Mutating a minibinder against holo-[acyl-carrier-protein] synthase

The target is holo-[acyl-carrier-protein] synthase.

Target sequence: MIKGIGVDLASISETKDAIDGDPVFERYAFTQRERSYARSRGKAEEHFAVMLALKEAVTKALAPAAGKDVFDTKDIEVLHTAAGAPFVADTPSFSAFLAAHGIESVHVSATHEGEYACGIAVAEGPADNL

Starting binder sequence: RRSFLEKLLRIIENALQTLIRRLEAANAAAESDDDDDGGSAFSFAREREELKADIEEARQFVASLREKLERSQ

Predicted starting complex, target first:
Amino acid sequence: MIKGIGVDLASISETKDAIDGDPVFERYAFTQRERSYARSRGKAEEHFAVMLALKEAVTKALAPAAGKDVFDTKDIEVLHTAAGAPFVADTPSFSAFLAAHGIESVHVSATHEGEYACGIAVAEGPADNL
Amino acid sequence: RRSFLEKLLRIIENALQTLIRRLEAANAAAESDDDDDGGSAFSFAREREELKADIEEARQFVASLREKLERSQ
């Protein structure tokens, strides 16, 4: 059963400006693995904007089940398969948060065009019993 | 812009709440330790100092973002 859906747009230029302007933002928004991935590839600002949009989309997808409970945006860690497809790291803390709110898995996809990165997330879990 | 600044503000506020929760846990752990735990008490004190510094940094950044949002009105 779908427990929630989230979508987010992140401006690539505003993401670049935030990262260039204050290292505090980058340190609180992204893990070391995410920062290394984005900078090991061309157009780092596009990768950061995609990751930011995905993190925000995941937060929105979880909100119907999680209510007022919050998960640190940094710890919604975006990794990539060998084929380059994004996914959220299956860390103990993230898995525990999902389980606490009746969510089994989170699926993500992203794209970018022009000025914006777009992230989408779908939260899945067991059907509500009667 | 304003919607992007609001996104940054949410991110940093979430980080700040996490840091505060960690400091509270570190304080509780220090209070529940036996009296003969000098090494553990020293380790908790160092962790608490680092968390306090991070909390202050995050609070200053939140204040900066809120100021920028007010000026964007």

All structures and binding outcomes here are computed predictions, not laboratory measurements.

The first step puts serine in place of Ile11 in the starting binder, which makes for a far worse predicted binder. Ile11, on the binder's first helix, rests against target Ala29 and Thr73, whereas the serine variant cannot be placed reliably on the target. A small polar side chain probably leaves this patch unfilled. The starting design remains the parent, the design on which the next mutation is made.

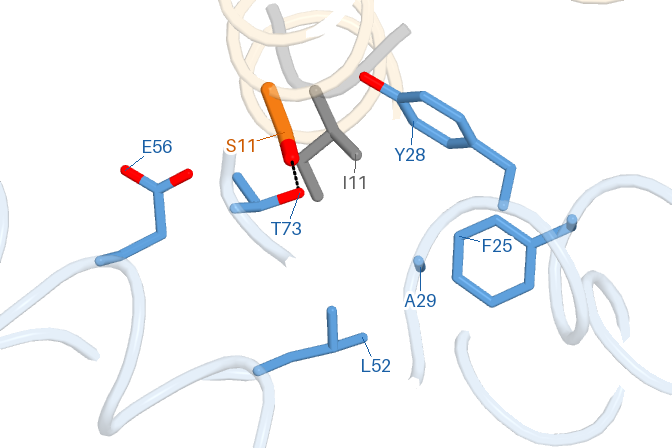
Serine in place of Ile11, with the old side chain gray, the new one orange and target residues, including Ala29 and Thr73, blue. These views use one predicted model apiece and draw its polar contacts as dashes; the description keeps to bonds found in a majority of the models.

Glycine in place of Arg1, when introduced into the parent, shifts predicted binding favorably. This residue sits in the binder's opening loop and has a backbone hydrogen bond with target Glu14 both before and after. The arginine side chain seems dispensable, though the contacts do not explain the gain. Gly1 is carried forward.

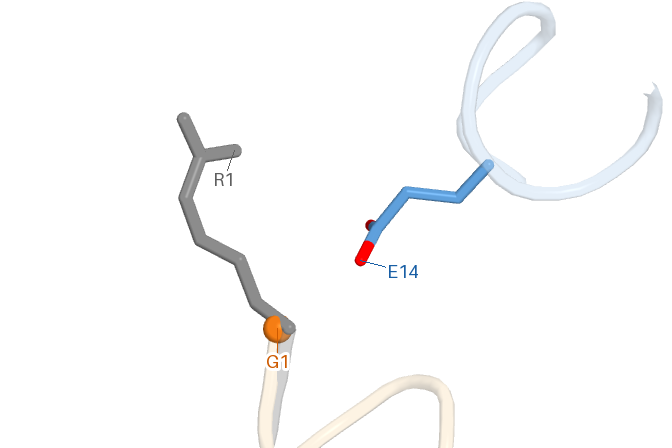
Glycine in place of Arg1, beside target Glu14.

For the binder carrying glycine in place of Ile11, the modelled association is strongly disfavored relative to the parent. No dependable binding arrangement emerges without the side chain that met target Ala29 and Thr73. Glycine can also destabilize a helix, but the similar result with serine suggests that the position needs nonpolar bulk. Ile11 stays.

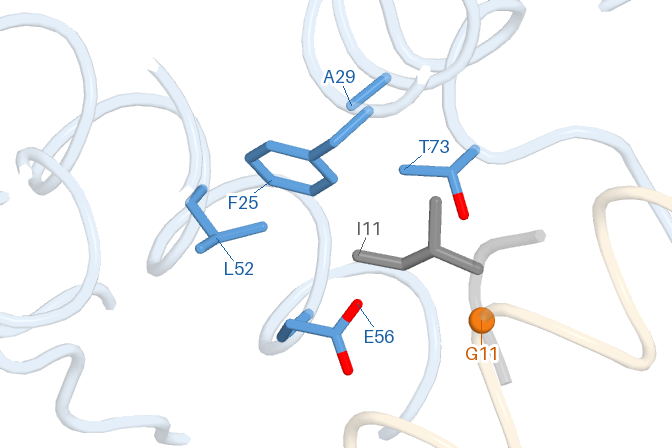
Glycine in place of Ile11, overlaid on the parent's pose near target Phe25, Ala29 and Thr73.

Consider leucine in place of Ile12 with asparagine in place of Gln17, a first-helix pair that worsens predicted binding. Leucine keeps isoleucine's contact with target Tyr28, while asparagine gives up a glancing touch on target Val70. Binder Thr18 also stops packing against target Asp72, and binder Arg21 loses its hydrogen bond to the Val70 backbone. Either mutation could be responsible, and neither is kept.

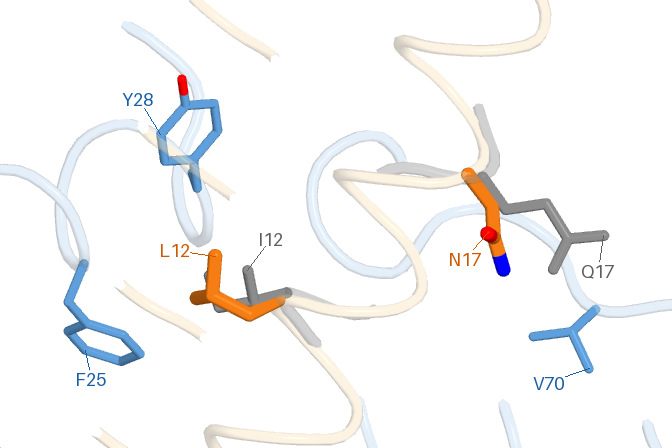
Leucine in place of Ile12 and asparagine in place of Gln17, with target Phe25, Tyr28 and Val70.

Against the target, phenylalanine in place of Leu19 with glutamine in place of Glu57 makes for a much poorer predicted binder. In the parent, Leu19 lies against target Tyr28. Glu57, on the second helix, touches target Val24, forms a salt bridge with Arg27 and hydrogen-bonds to Tyr28. The variant has no reliable placement, perhaps through the lost charge, crowding by the new ring, or both. The pair is dropped.

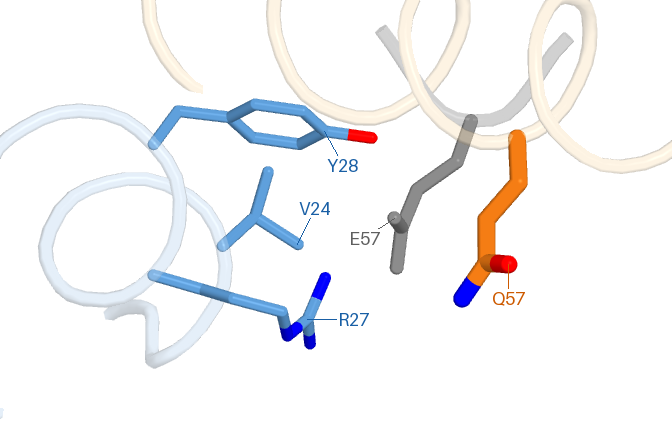
Glutamine in place of Glu57, overlaid on the parent's pose beside target Val24, Arg27 and Tyr28.

Glutamine in place of Leu8 shifts computed binding favorably. Both side chains reach from the first helix to target Phe25. Binder Ile11 now meets Phe25 too, while binder Asn14 and Leu19 lose touch with target Val70 and Tyr28, respectively. The helix may settle better around Phe25, though the contacts give no clear reason to prefer a polar residue. This variant becomes the parent.

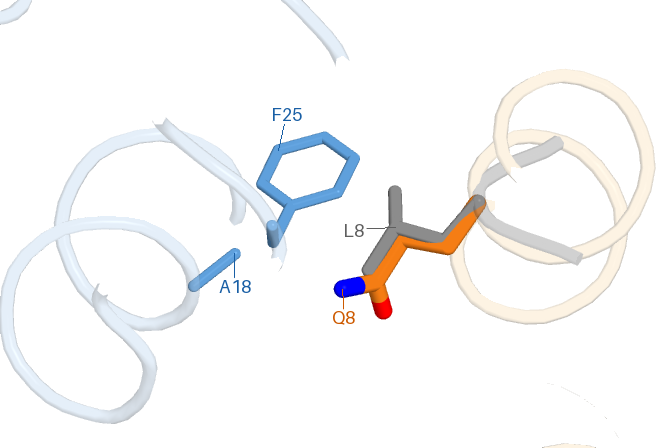
Glutamine in place of Leu8, near target Ala18 and Phe25.

With methionine in place of Gln17 and phenylalanine in place of Glu57, the predicted association is heavily disfavored. The parent's Gln17 contacts target Val70, and its Glu57 engages target Val24, Arg27 and Tyr28; the variant finds no convincing fit. Phenylalanine can supply neither glutamate's salt bridge nor its hydrogen bond, a plausible cause that this paired step cannot isolate. The parent stands.

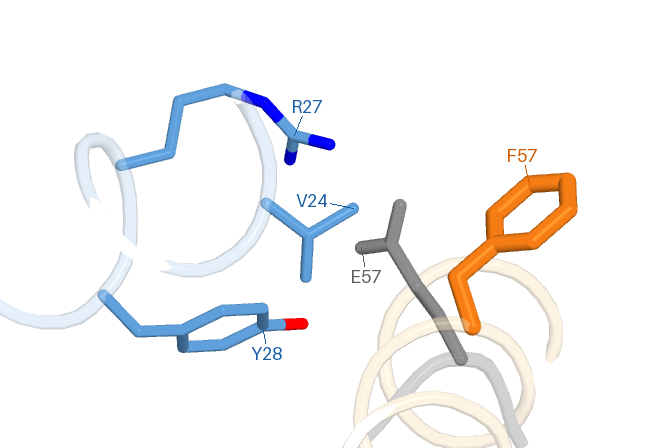
Phenylalanine in place of Glu57, superimposed on the parent's pose with target Val24, Arg27 and Tyr28.

Consider aspartate in place of Glu57, which is expected to weaken binding. The salt bridge to target Arg27 survives, but the packing against target Val24 and Tyr28 and the hydrogen bond to Tyr28 disappear, even as binder Leu19 regains that ring. Aspartate is one methylene shorter, so charge without glutamate's reach appears insufficient. Glu57 is retained.

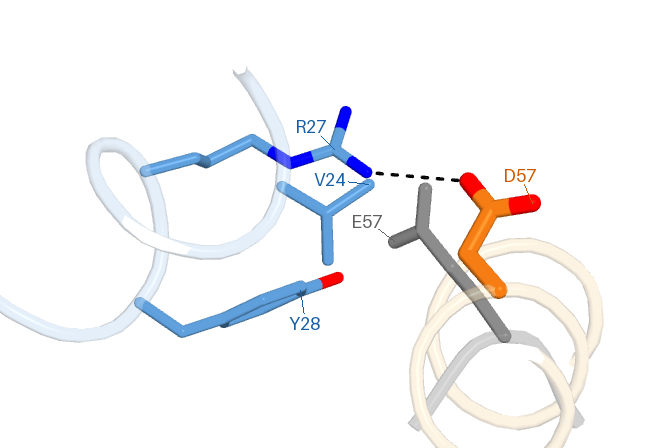
Aspartate in place of Glu57, with target Val24, Arg27 and Tyr28.

Serine in place of Lys7 with tyrosine in place of Gln17 makes for a far worse modelled binder. From the first helix, Lys7 pairs with target Asp8, hydrogen-bonds to the Leu9 backbone and lies along Leu52 and Glu56, while binder Gln17 touches target Val70. The variant's position on the target is uncertain. Serine lacks lysine's length and charge, although the bulky tyrosine may also contribute. Both are discarded.

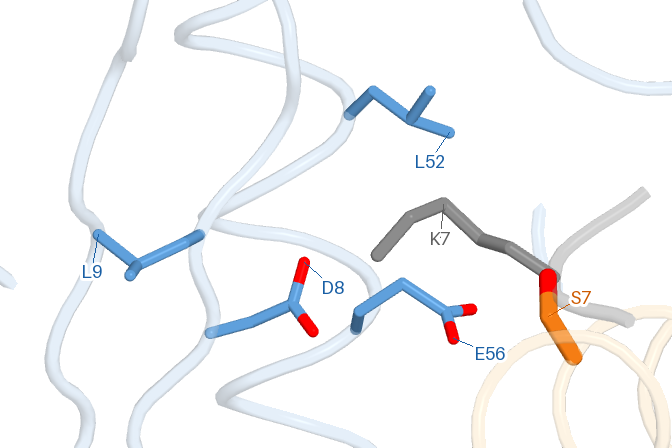
Serine in place of Lys7, overlaid on the parent's pose near target Asp8, Leu9, Leu52 and Glu56.

Methionine in place of Gln8 and valine in place of Ala58, introduced together, shift predicted binding favorably. Methionine keeps target Phe25 and adds Ala18, while valine, on the second helix, sits against the target Tyr28 that alanine only grazed. Binder Ile12 switches from Tyr28 to Phe25, and Ile11 gains target Glu56. Binder Gln17 leaves target Val70, and Arg21 loses its salt bridge to target Asp69. Fuller nonpolar packing around the aromatic rings may explain the gain, but neither mutation can be credited alone. Both enter the parent.

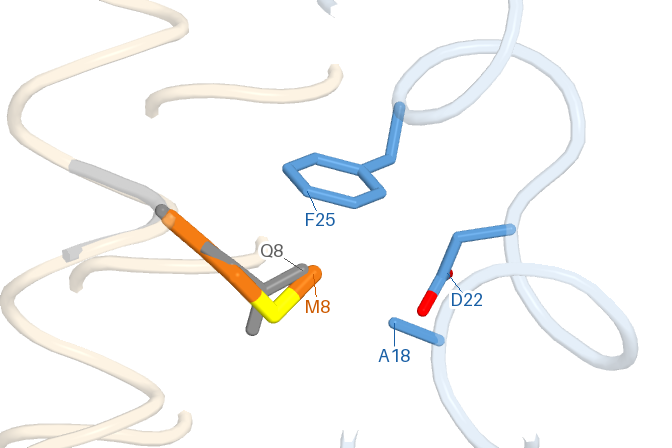
Methionine in place of Gln8, with target Ala18, Asp22 and Phe25.

For the binder carrying serine in place of Thr18, the computed association is on par with the parent. Either first-helix residue touches and hydrogen-bonds to target Asp72, so threonine's methyl group seems unimportant. Binder Ile11 gains target Leu52 and binder Asn14 gains a hydrogen bond to target Thr73, without evident benefit. Thr18 stays.

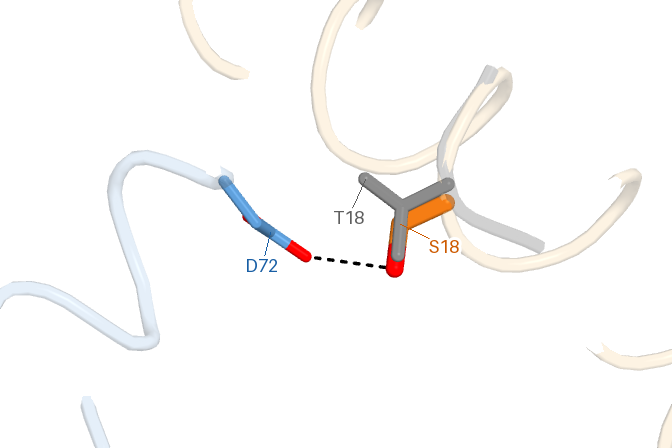
Serine in place of Thr18, beside target Asp72.

Consider serine in place of Asn14, which tends to leave predicted binding alone. Asparagine only brushes target Val70 and Thr73 from the first helix. Serine hydrogen-bonds to the Thr73 backbone, and binder Ile11 picks up target Leu52. The new bond may merely replace one made with water. The parent is unchanged.

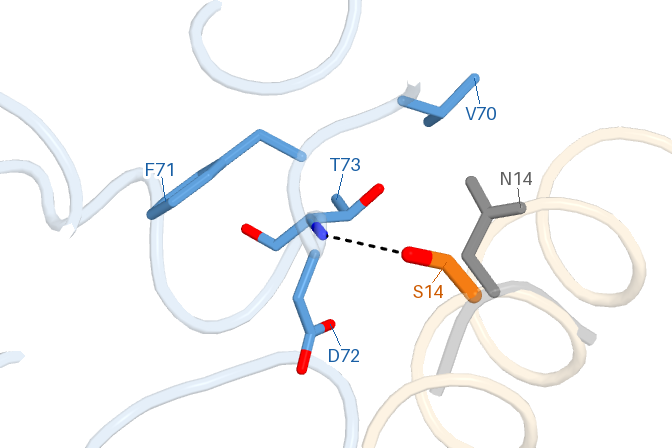
Serine in place of Asn14, alongside target Val70, Phe71, Asp72 and Thr73.

Against the target, leucine in place of Phe4 makes for an essentially unchanged predicted binder. Early in the first helix, phenylalanine covers target Glu14, Thr15 and Leu52, of which leucine keeps only Glu14. Binder Lys7 loses target Leu52 and Ile11 loses target Phe25 and Glu56, while Asn14 gains target Val70. A smaller hydrophobe seems tolerated despite the thinner packing, but Phe4 is retained.

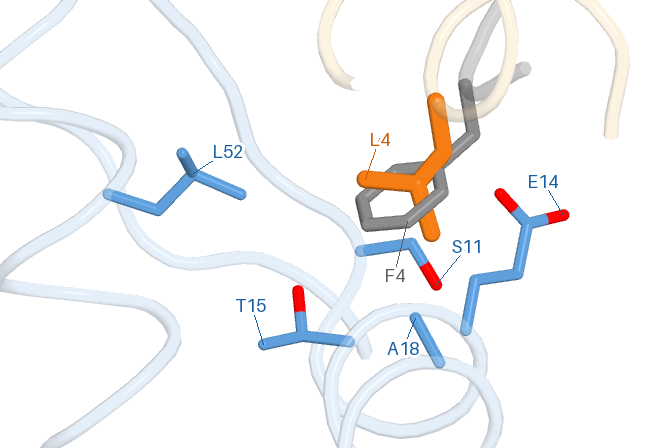
Leucine in place of Phe4, near target Glu14, Thr15 and Leu52.

Arginine in place of Lys7 leaves modelled binding about where it was. It reproduces the salt bridge to target Asp8, the hydrogen bond to the Leu9 backbone and the packing along Leu52 and Glu56. Binder Ile11 and Thr18 lose packing against target Glu56 and Asp72, respectively. Either long, positive side chain appears to serve, and the parent keeps lysine.

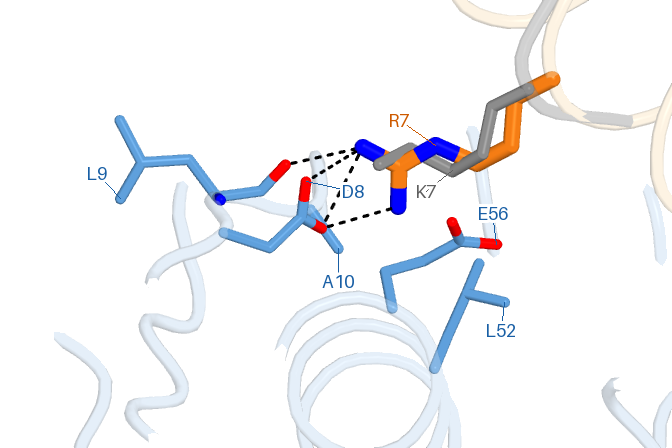
Arginine in place of Lys7, with target Asp8, Leu9, Leu52 and Glu56.

For the binder carrying tryptophan in place of Phe4, the predicted association is disfavored relative to the parent. The larger ring keeps target Glu14, Thr15 and Leu52 and also reaches Ala18 and Phe25, so lost contacts are not the explanation. Since leucine is tolerated, tryptophan may be too bulky to sit comfortably. The mutation is dropped.

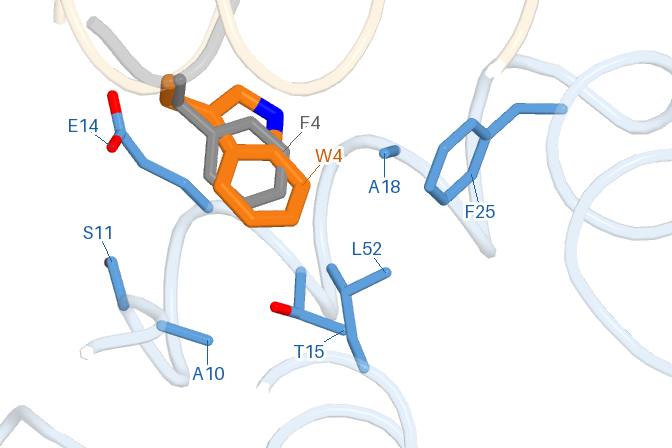
Tryptophan in place of Phe4, among target Glu14, Thr15, Ala18, Phe25 and Leu52.

Consider tyrosine in place of Asp54, which sharply worsens computed binding. Aspartate on the second helix hydrogen-bonds to target Tyr28, whereas the variant yields no trustworthy complex. A large ring probably both removes that bond and crowds Tyr28. Asp54 stays.

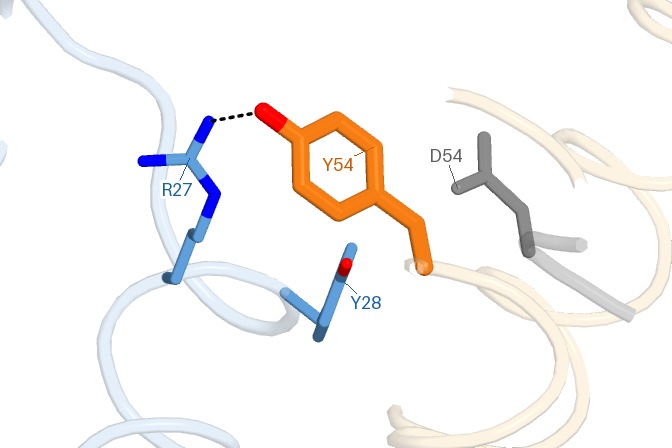
Tyrosine in place of Asp54, near target Arg27 and Tyr28.

Glutamate in place of Phe4 with glutamine in place of Lys68 makes for a much weaker predicted binder. Glutamate loses target Thr15 and Leu52 and sets its negative charge against target Glu14. On the second helix, glutamine gives up lysine's salt bridge to target Asp22. Binder Lys7, Ile11 and Thr18 also shed some packing. Repulsion and the missing salt bridge could each matter, and neither mutation is kept.

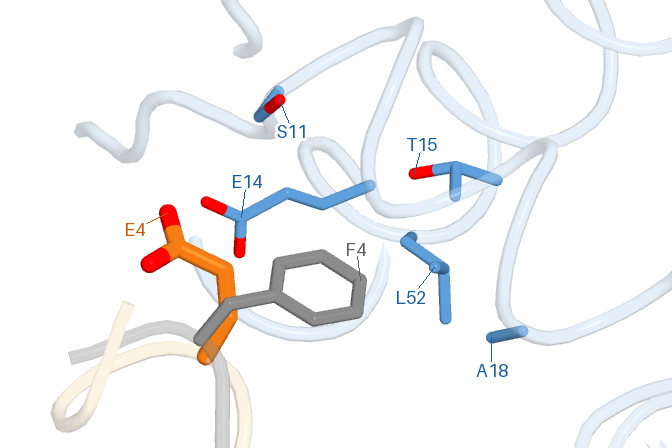
Glutamate in place of Phe4, near target Glu14, Thr15 and Leu52.

Tyrosine in place of Phe4 and leucine in place of Ile11 together shift predicted binding very unfavorably. Tyrosine keeps phenylalanine's contacts and adds a hydrogen bond to target Thr15. Leucine holds target Phe25, Ala29 and Thr73 but trades Glu56 for Leu52. Binder Lys7 also loses Glu56, and Ile12 regains target Tyr28. These modest changes do not explain so large a drop; burying a hydroxyl or altering the branching might. The parent stands.

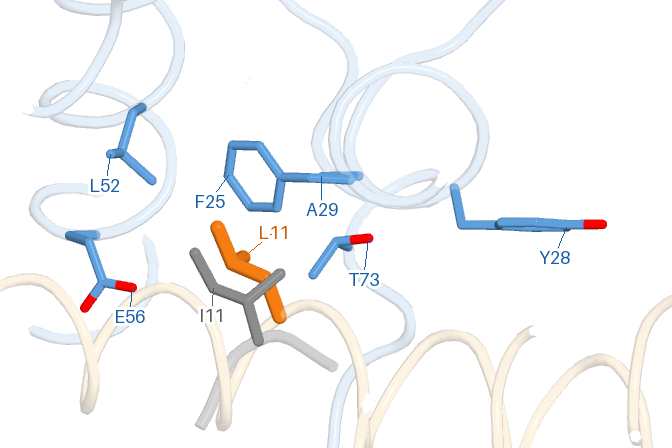
Leucine in place of Ile11, among target Phe25, Ala29, Leu52, Glu56 and Thr73.

The best design overall carries glycine in place of Arg1, methionine in place of Leu8 and valine in place of Ala58, and is predicted to bind far better than the start.

Final binder sequence: GRSFLEKMLRIIENALQTLIRRLEAANAAAESDDDDDGGSAFSFAREREELKADIEEVRQFVASLREKLERSQ

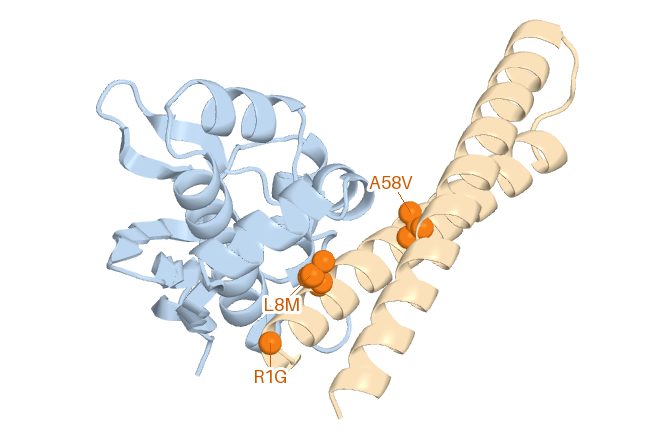
The whole final complex, with the target pale blue, the binder pale orange and side chains that differ from the start as orange spheres.

The predictions favor a largely nonpolar binder face over target Phe25, Tyr28 and Ala29. Binder Ile11 is central to it, supported by Met8, Ile12, Ala15, Val58 and Phe61. Methionine at position 8 and valine at 58 are favored as a pair, though position 8 also accepts glutamine. Position 4 suits phenylalanine or leucine, and position 1 does better with glycine than arginine.

Around that face, the predictions favor polar side chains with matching charge and reach: lysine or arginine at binder position 7 for target Asp8, glutamate at 57 for target Arg27 and Tyr28, aspartate at 54 for Tyr28, and threonine or serine at 18 for target Asp72. Binder Arg10 and Lys68 form salt bridges with target Glu56 and Asp22, though neither is tested alone.

They disfavor shrinking binder Ile11, shortening Glu57, and putting tyrosine at 54 or tryptophan at 4. Paired mutations also caution, less conclusively, against removing the charge at 7, 57 or 68, placing an acid beside target Glu14, or combining tyrosine at 4 with leucine at 11.